Student: An arginine juts from a helix amid hydrophobic residues at this site on the target, a bacterial cytoplasmic protein. The binder is an antibody Fv, numbered sequentially along each chain.

The target: MAEPTNGEIRMDAANLYREESYTDLKAGTLRKLVPVKPDGTDDPARAPVFSVATQVMTPAGILPLSGEVAGAKTLEEAVAGFSAAIKQALADLREEMEAVQRERASQIVVPGRNTPPPPPDLLMR

The starting design: VH: QVQLVQSGAEVKKPGSSVKVSCKASGYAFEFSLFSWVRQAPGQGLEYLGYIEGVFGSTNYNDKFKGRVTITADKSTSTAYMELSSLRSEDTAVYYCAREILLVGLLDINVWGQGTMVTVSS VL: DVVMTQSPLSLPVTLGQPASISCRSSQSLLDTDGNTYLYWFQQRPGQSPRRLIYKVSNRASGVPDRFSGSGSGTDFTLKISRVEAEDVGVYYCMQQLHLPWTFGQGTKLEIK

Computed backbone of the complex, before any changes:
């Protein structure tokens, strides 16, 4: 696995997870990433990772939010941490949006717009 | 449970200002849109504006010519509406309403009990 | 501003009979996302408004199934299949697509 060749996208066999997905059909989804060895058996040397995702309705459309549930080791802990993780994801997004707005404010602002600021595109550039 | 509790009735003189509070309880204050609607005695419902928690953006009904200011305080879970330069025709019940902006929870819409604001000399 | 026009403005109904309220908007309420942002509210005497219907036809939680909404574009209807005494009040349609958001004038439903 030493070197990628000619733009090839390769999966890292040493960093495999089995994904488990959970939802209450309302607030959003939880994903449990269970570490596995290359043969698909559990890898107890690595800790599971929990992430959360939801969708937020804004005047500009649907905005996905996602984030890791810091310190969660069980599904029960991840459920308890869902709200805090989503709030942190929103805070991070707001911080990115504020940085974009400061950059736009140093430029000419387009008058007459009645829409919220555009979504941050720093990760997509 | 999602609830909205508004501040008590106010009697104001023309030319003054009023600030009505709307305390939210329950899930996800930051994922809320708070709107303000008023109802003059015997009249229908009139939109004043909103604040949404995702970006903190506001919208105001231009009919009020900048007399309305809507704010929110996340630390106390409270939305506010301030109406300045009060006139007798501003006598009304003022309602706050909350929507939850998470896509799976858009069926939630809650109204406060209303705040009577009486403007008289 | 989008004008929301309700008809009738006064609706006396015999208990147990159906009722129908029309709402017309001056602009289409269909968004590019495929949703139509038309809402119905009920205000019982002395109470705050409560939302009955969201996005044309979806009943809010706790709203009896005798309430139904329909329509598209600019023409919408709220129906009550069998009016009960607790249904007395004023009904408002509202649009949430075009700023500023606007309400209809209200329809006062009363028992004959």
């Amino acid at each position: 696995m030493a070197e990628p060749t000619n733009g090839e996208i390769r999966m890292d066999a040493a960093n495999l997870y089995r994904e488990e997905s959970y939802t209450d059909l309302k607030a959003g989804t939880l994903r449990k990433l269970v570490p596995v060895k290359p043969d698909g058996t559990d890898d107890p040397a690595r800790a599971p990772v929990f992430s959360v995702a939801t969708q937020v309705m804004t005047p500009a459309g649907i905005l996905p939010l996602s984030g890791e549930v810091a310190g969660a080791k069980t599904l029960e802990e991840a459920v308890a941490g869902f709200s805090a993780a989503i709030k942190q994801a929103l805070a991070d997004l707001r911080e990115e949006m504020e940085a974009v707005q400061r950059e736009r404010a140093s430029q000419i602002v387009v008058p007459g717009r009645n829409t919220p600021p555009p979504p941050p595109d720093l990760l997509m550039r | 449970q999602v609830q909205l509790v508004q501040s008590g009735a106010e009697v104001k003189k023309p030319g003054s200002s009023v600030k009505v509070s709307c305390k939210a309880s329950g899930y996800a204050f930051e994922f809320s849109l708070f709107s303000w609607v008023r109802q003059a005695p015997g009249q229908g419902l009139e939109y004043l504006g909103y604040i949404e928690g995702v970006f903190g953006s506001t919208n105001y009904n231009d009919k009020f010519k900048g007399r309305v200011t809507i704010t929110a305080d996340k630390s106390t879970s409270t939305a506010y509406m301030e109406l300045s330069s009060l006139r007798s025709e501003d006598t009304a019940v003022y309602y706050c309403a909350r929507e939850i902006l998470l896509v799976g929870l858009l069926d939630i819409n809650v109204w406060g009990q209303g705040t009577m604001v009486t403007v008289s000399s | 501003d989008v004008v929301m026009t309700q008809s009738p403005l006064s609706l006396p109904v015999t208990l147990g009979q159906p009722a129908s309220i029309s709402c017309r908007s001056s602009q289409s309420l269909l968004d590019t996302d495929g949703n139509t942002y038309l809402y119905w509210f009920q205000q019982r005497p002395g109470q705050s408004p409560r939302r009955l219907i969201y996005k044309v036809s979806n009943r809010a939680s706790g709203v009896p199934d005798r309430f139904s909404g329909s329509g598209s574009g600019t023409d919408f209807t709220l129906k009550i299949s069998r009016v009960e005494a607790e249904d007395v009040g004023v009904y408002y349609c509202m649009q949430q697509l075009h700023l500023p958001w606007t309400f209809g004038q209200g329809t006062k439903l009363e028992i004959k």

How do they meet?

Tutor: Every structure and change in binding here is predicted, not measured. Heavy-chain Phe31 lies among target Val56, Leu65, Ile86, Lys87 and Leu90. The CDR-H2 backbone hydrogen-bonds to that arginine, Arg94, and CDR-H3 pairs backbone to backbone with target Gln55 and Met57. Each mutant is built on the best design so far, the reference, and compared with it.

Student: Will the target be bound less tightly after changing heavy-chain phenylalanine 55 to aspartate?

Tutor: Yes, far less tightly, by prediction. This CDR-H2 ring rests against target Thr58, Leu63 and Met97, a largely nonpolar patch that probably suits a carboxylate badly. The mutant cannot be placed reliably, so its contacts are unknown.

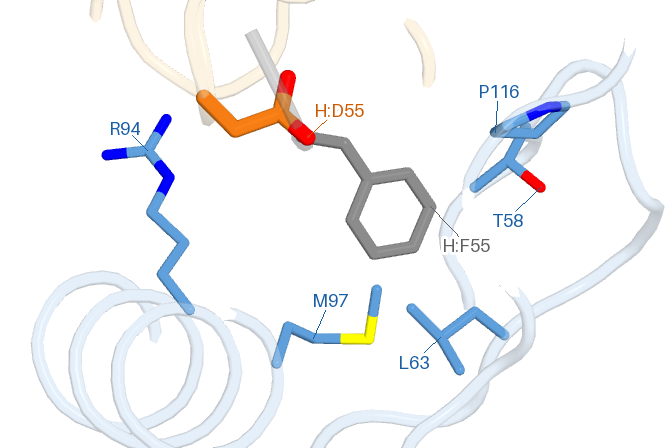
Heavy-chain phenylalanine 55 (gray) to aspartate (orange), overlaid on the reference pose, with target Thr58, Leu63 and Met97 in blue. In every panel, a dashed line is a polar contact in that particular model; the discussion ignores those that don't recur across predictions.

Student: If heavy-chain valine 103 to isoleucine, light-chain leucine 97 to threonine and light-chain leucine 99 to lysine were the only differences, would binding remain the same?

Tutor: Yes, predicted binding is about the same, so the reference stays. The pose shifts, and isoleucine keeps valine's backbone bond and packing with target Gln55 but loses Ile62. Neither light-chain position holds a steady contact before or after.

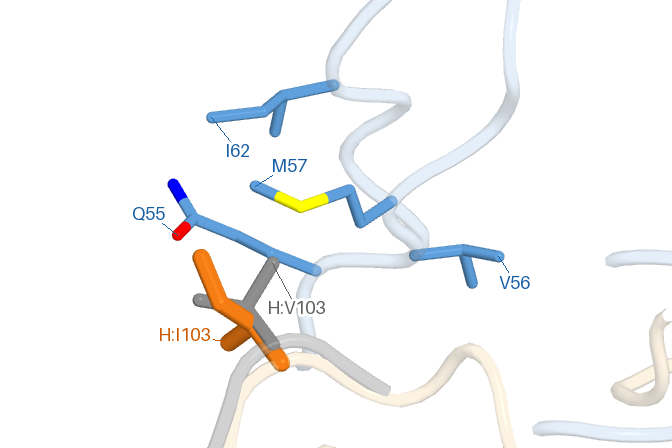
Heavy-chain valine 103 to isoleucine, with target Gln55, Met57 and Ile62.

Student: Suppose the heavy chain carries phenylalanine 55 to tyrosine, leucine 105 to isoleucine and leucine 106 to alanine. Is it a poorer binder?

Tutor: Yes, a far poorer one is predicted, with no trustworthy pose. In the reference, heavy-chain Leu105 touches target Lys26, and heavy-chain Leu106 touches Met57. Alanine may give up that packing, and tyrosine's hydroxyl may fit the nonpolar patch poorly, but the effects cannot be separated.

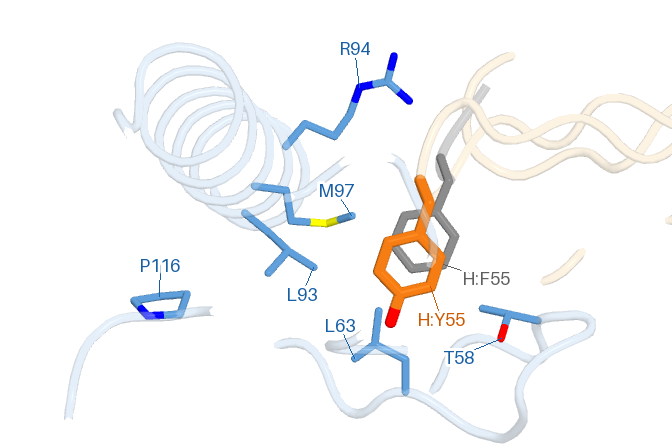
Heavy-chain phenylalanine 55 to tyrosine, with target Thr58, Leu63 and Met97.

Student: Would heavy-chain glutamate 30 to aspartate, heavy-chain serine 57 to asparagine and light-chain tyrosine 37 to phenylalanine disrupt binding?

Tutor: No, they enhance predicted binding, and all three enter the reference. Aspartate keeps glutamate's contact with target Leu90 and adds a salt bridge to Arg94. Light-chain Phe37, lacking the hydroxyl, newly meets target Met57, while heavy-chain position 57 remains unengaged. As the pose shifts, heavy-chain Leu33 and Tyr50 and light-chain Trp101 gather around target Pro59, and heavy-chain Phe55 leaves target Thr58. No single substitution can take the credit.

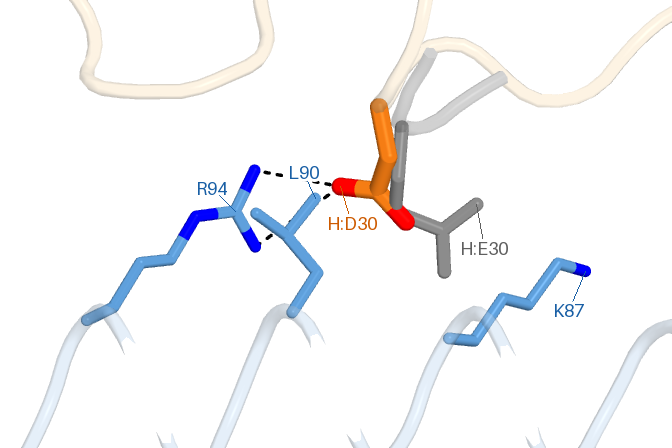
Heavy-chain glutamate 30 to aspartate, with target Lys87, Leu90 and Arg94.

Student: Is binding preserved with heavy-chain glycine 53 to leucine and asparagine 57 to lysine?

Tutor: Yes, essentially preserved in the prediction, and neither is kept. Leucine retains the backbone bond to target Arg94, and lysine reaches Leu122. Contacts elsewhere form with target Val56, Ile62 and Met124, while some packing on Pro59 and Met57 disappears, so gains and losses may cancel.

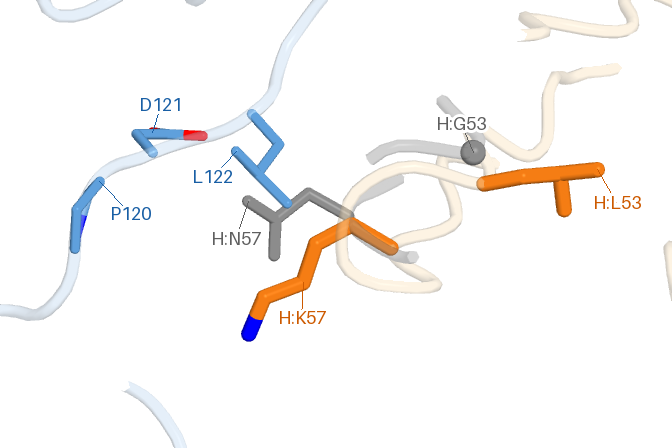
Heavy-chain glycine 53 to leucine and asparagine 57 to lysine, with target Pro120, Asp121 and Leu122.

Student: Does the mutant with heavy-chain tyrosine 50 to phenylalanine and light-chain tryptophan 101 to phenylalanine bind more tightly or more loosely?

Tutor: More loosely, as computed. Both original rings lie against target Pro59, and neither replacement does; light-chain Phe101 merely grazes target Met124. Heavy-chain Leu33 leaves the proline too. Proline packs well against aromatic rings, so dismantling this cluster is a plausible cause.

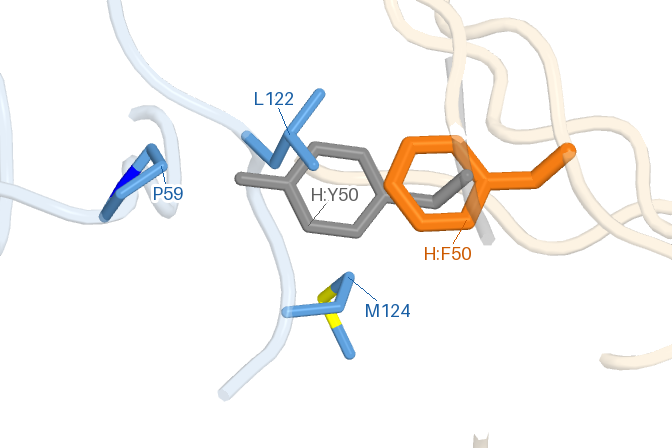
Heavy-chain tyrosine 50 to phenylalanine, with target Pro59, Leu122 and Met124.

Student: Will the target be held less tightly after heavy-chain glycine 104 to glutamine and light-chain threonine 32 to serine?

Tutor: Yes, predicted binding is far weaker. Glutamine packs against target Lys26, which glycine only brushes, and the light-chain position has no lasting contact either way. The contacts don't explain the loss; perhaps CDR-H3 needs a backbone shape that favors glycine.

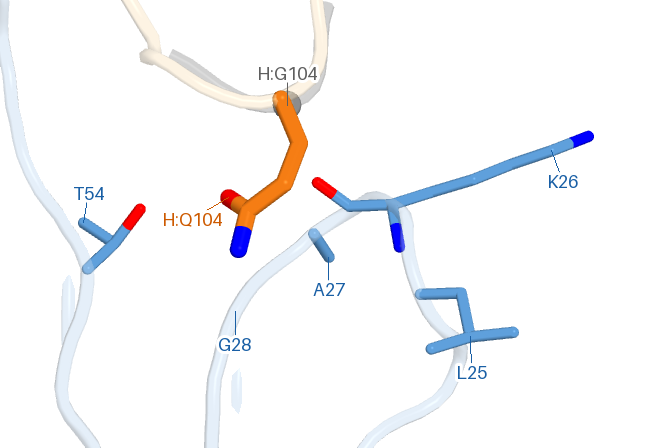
Heavy-chain glycine 104 to glutamine, with target Leu25, Lys26 and Ala27.

Student: If light-chain aspartate 33 to asparagine were the only difference, would binding remain the same?

Tutor: No, it is predicted to increase, and this mutant becomes the reference. The CDR-L1 aspartate only skims target Arg125, whereas asparagine settles against Ile62. A neutral amide is probably easier to accommodate beside that hydrocarbon than a charge.

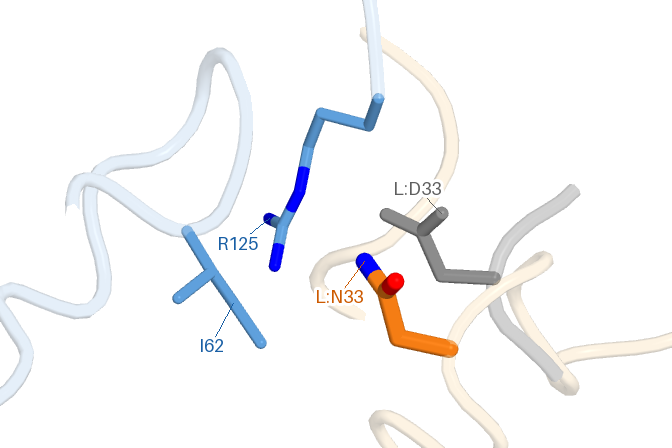
Light-chain aspartate 33 to asparagine, with target Ile62 and Arg125.

Student: Suppose the heavy chain has aspartate 30 to tyrosine, phenylalanine 31 to methionine and leucine 102 to asparagine. Does it become a poorer binder?

Tutor: Yes, far poorer by prediction, and its pose is uncertain. Tyrosine cannot form the salt bridge to target Arg94, methionine replaces the ring lying among Val56, Leu65, Ile86 and Leu90, and asparagine adds polarity where leucine lightly touches the target's strand and Ile86. Any of these could contribute.

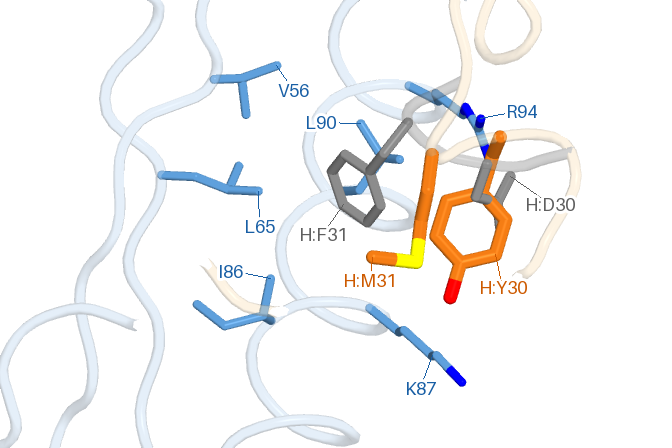
Heavy-chain phenylalanine 31 to methionine and aspartate 30 to tyrosine, overlaid on the reference pose, with target Val56, Ile86, Leu90 and Arg94.

Student: Would heavy-chain aspartate 30 to glutamate and valine 103 to isoleucine disrupt binding?

Tutor: No, modelled binding looks undisturbed, and the reference stands. Isoleucine holds target Gln55 as valine does. Glutamate still touches target Leu90 but loses the Arg94 salt bridge, which cautions against crediting that bridge alone for the earlier gain.

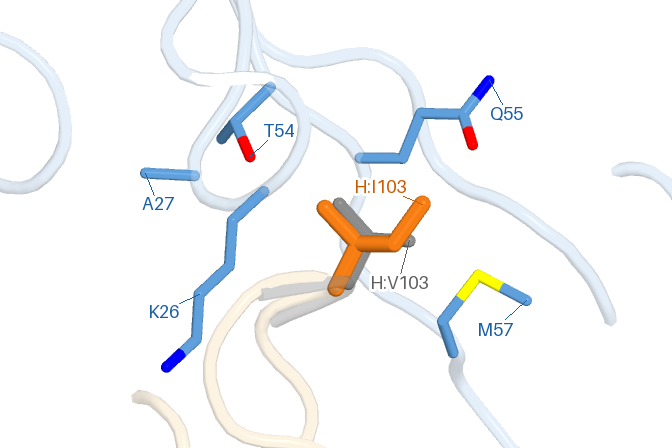
Heavy-chain valine 103 to isoleucine, with target Thr54, Gln55 and Met57.

Student: Is binding preserved with heavy-chain glycine 104 to leucine, light-chain asparagine 35 to phenylalanine and light-chain leucine 97 to alanine?

Tutor: No, predicted binding is greatly reduced. Leucine packs against target Leu25 and Lys26, phenylalanine firms up faint contacts with Met57 and Ile62, and alanine just reaches Arg125. But the pose shifts, and light-chain Trp101 loses target Pro59. Replacing the glycine again accompanies a large loss, though again alongside other substitutions.

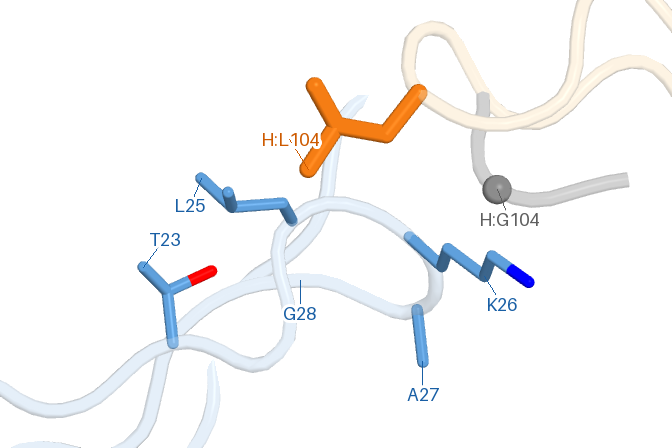
Heavy-chain glycine 104 to leucine, with target Leu25, Lys26 and Ala27.

Student: With heavy-chain aspartate 30 to tyrosine, heavy-chain phenylalanine 55 to valine and light-chain asparagine 33 to aspartate, is binding tighter or looser?

Tutor: Far looser, as predicted, with no dependable pose. The salt bridge to target Arg94 becomes impossible, and valine may be too short to replace the ring against Leu63 and Leu93. The light-chain substitution also reverses one that helps on its own.

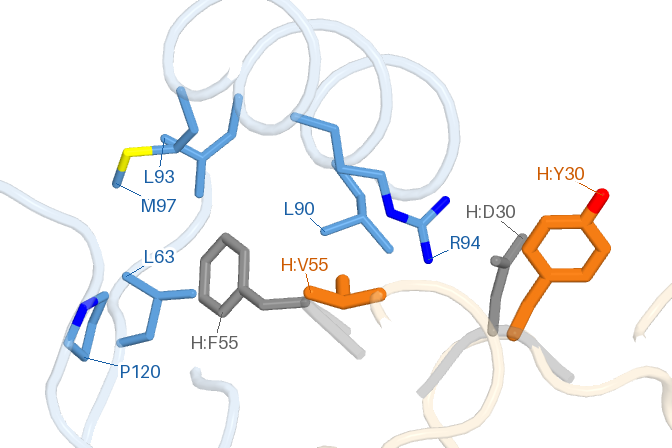
Heavy-chain phenylalanine 55 to valine and aspartate 30 to tyrosine, overlaid on the reference pose, with target Leu63, Leu93 and Arg94.

Student: Will the target be bound less tightly after heavy-chain phenylalanine 55 to leucine and aspartate 107 to glutamate?

Tutor: No, more tightly in the prediction, and both join the reference. Leucine trades target Leu63 and Leu93 for Met97, still a hydrophobic partner. Glutamate, one carbon longer, makes a salt bridge to target Lys26, where aspartate has no steady contact. The pose shifts, bringing heavy-chain Val54 onto target Val56 and heavy-chain Val103 onto Met57. Either substitution, or both, could be responsible.

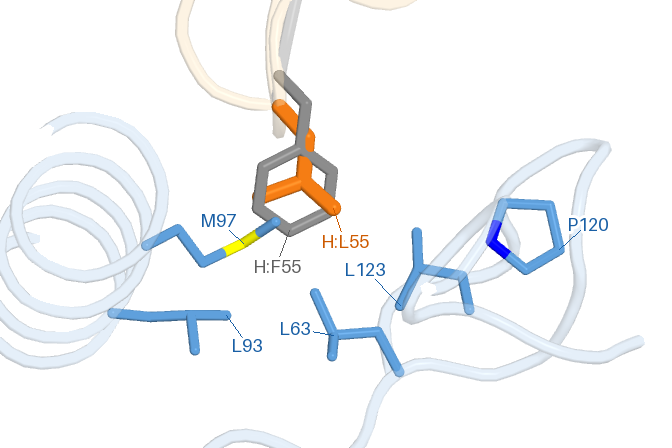
Heavy-chain phenylalanine 55 to leucine, with target Leu63, Leu93 and Met97.

Student: If heavy-chain tyrosine 50 to asparagine and leucine 101 to isoleucine were the only differences, would binding remain the same?

Tutor: No, computed binding falls sharply, and the pose is different. Asparagine loses tyrosine's contact with target Pro59. Isoleucine keeps the backbone bond to target Met57 but moves its packing from there to Val56. The missing ring may matter, as may isoleucine's branching close to the backbone.

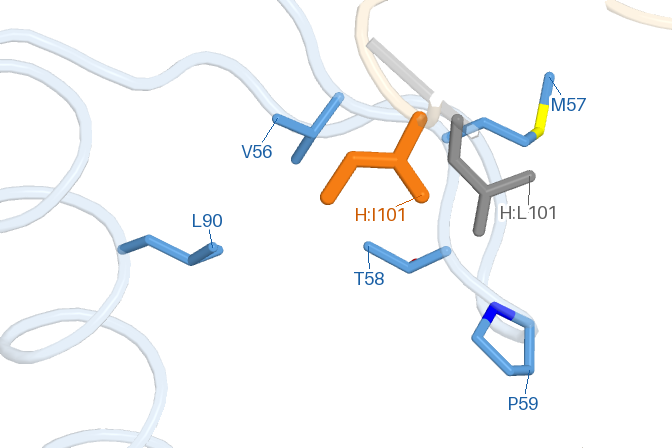
Heavy-chain leucine 101 to isoleucine, with target Val56, Met57 and Pro59.

Student: Which design is best overall?

Tutor: The one carrying heavy-chain Asp30, Leu55, Asn57 and Glu107 with light-chain Asn33 and Phe37. It is predicted to bind far better than the start, with a confidently modelled interface.

Its sequence: VH: QVQLVQSGAEVKKPGSSVKVSCKASGYAFDFSLFSWVRQAPGQGLEYLGYIEGVLGNTNYNDKFKGRVTITADKSTSTAYMELSSLRSEDTAVYYCAREILLVGLLEINVWGQGTMVTVSS VL: DVVMTQSPLSLPVTLGQPASISCRSSQSLLDTNGNTFLYWFQQRPGQSPRRLIYKVSNRASGVPDRFSGSGSGTDFTLKISRVEAEDVGVYYCMQQLHLPWTFGQGTKLEIK

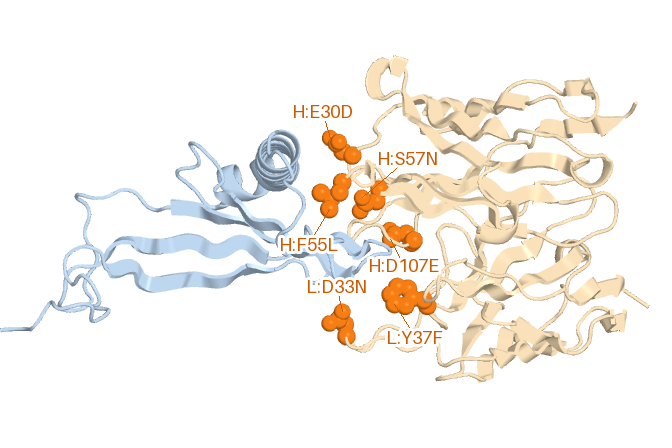
The whole final complex, target pale blue and binder pale orange, with side chains that differ from the start as orange spheres.

Student: What does this target want from a binder?

Tutor: The predictions favor hydrophobic packing anchored by backbone hydrogen bonds, from heavy-chain Leu101 and Val103 to target Met57 and Gln55, and from heavy-chain Gly53 and Val54 to target Arg94. They favor heavy-chain Phe31 between the target's strand and helix, a sizeable nonpolar residue such as leucine at heavy-chain 55, and heavy-chain Tyr50 with light-chain Trp101 around target Pro59. Neutral light-chain Asn33 suits target Ile62. Acids at heavy-chain 30 and 107 can pair with target Arg94 and Lys26, though neither benefit is isolated.

They argue against aspartate at heavy-chain 55 or light-chain 33 and, less certainly because those substitutions come in groups, against trimming the aromatics around target Pro59 or replacing heavy-chain Gly104.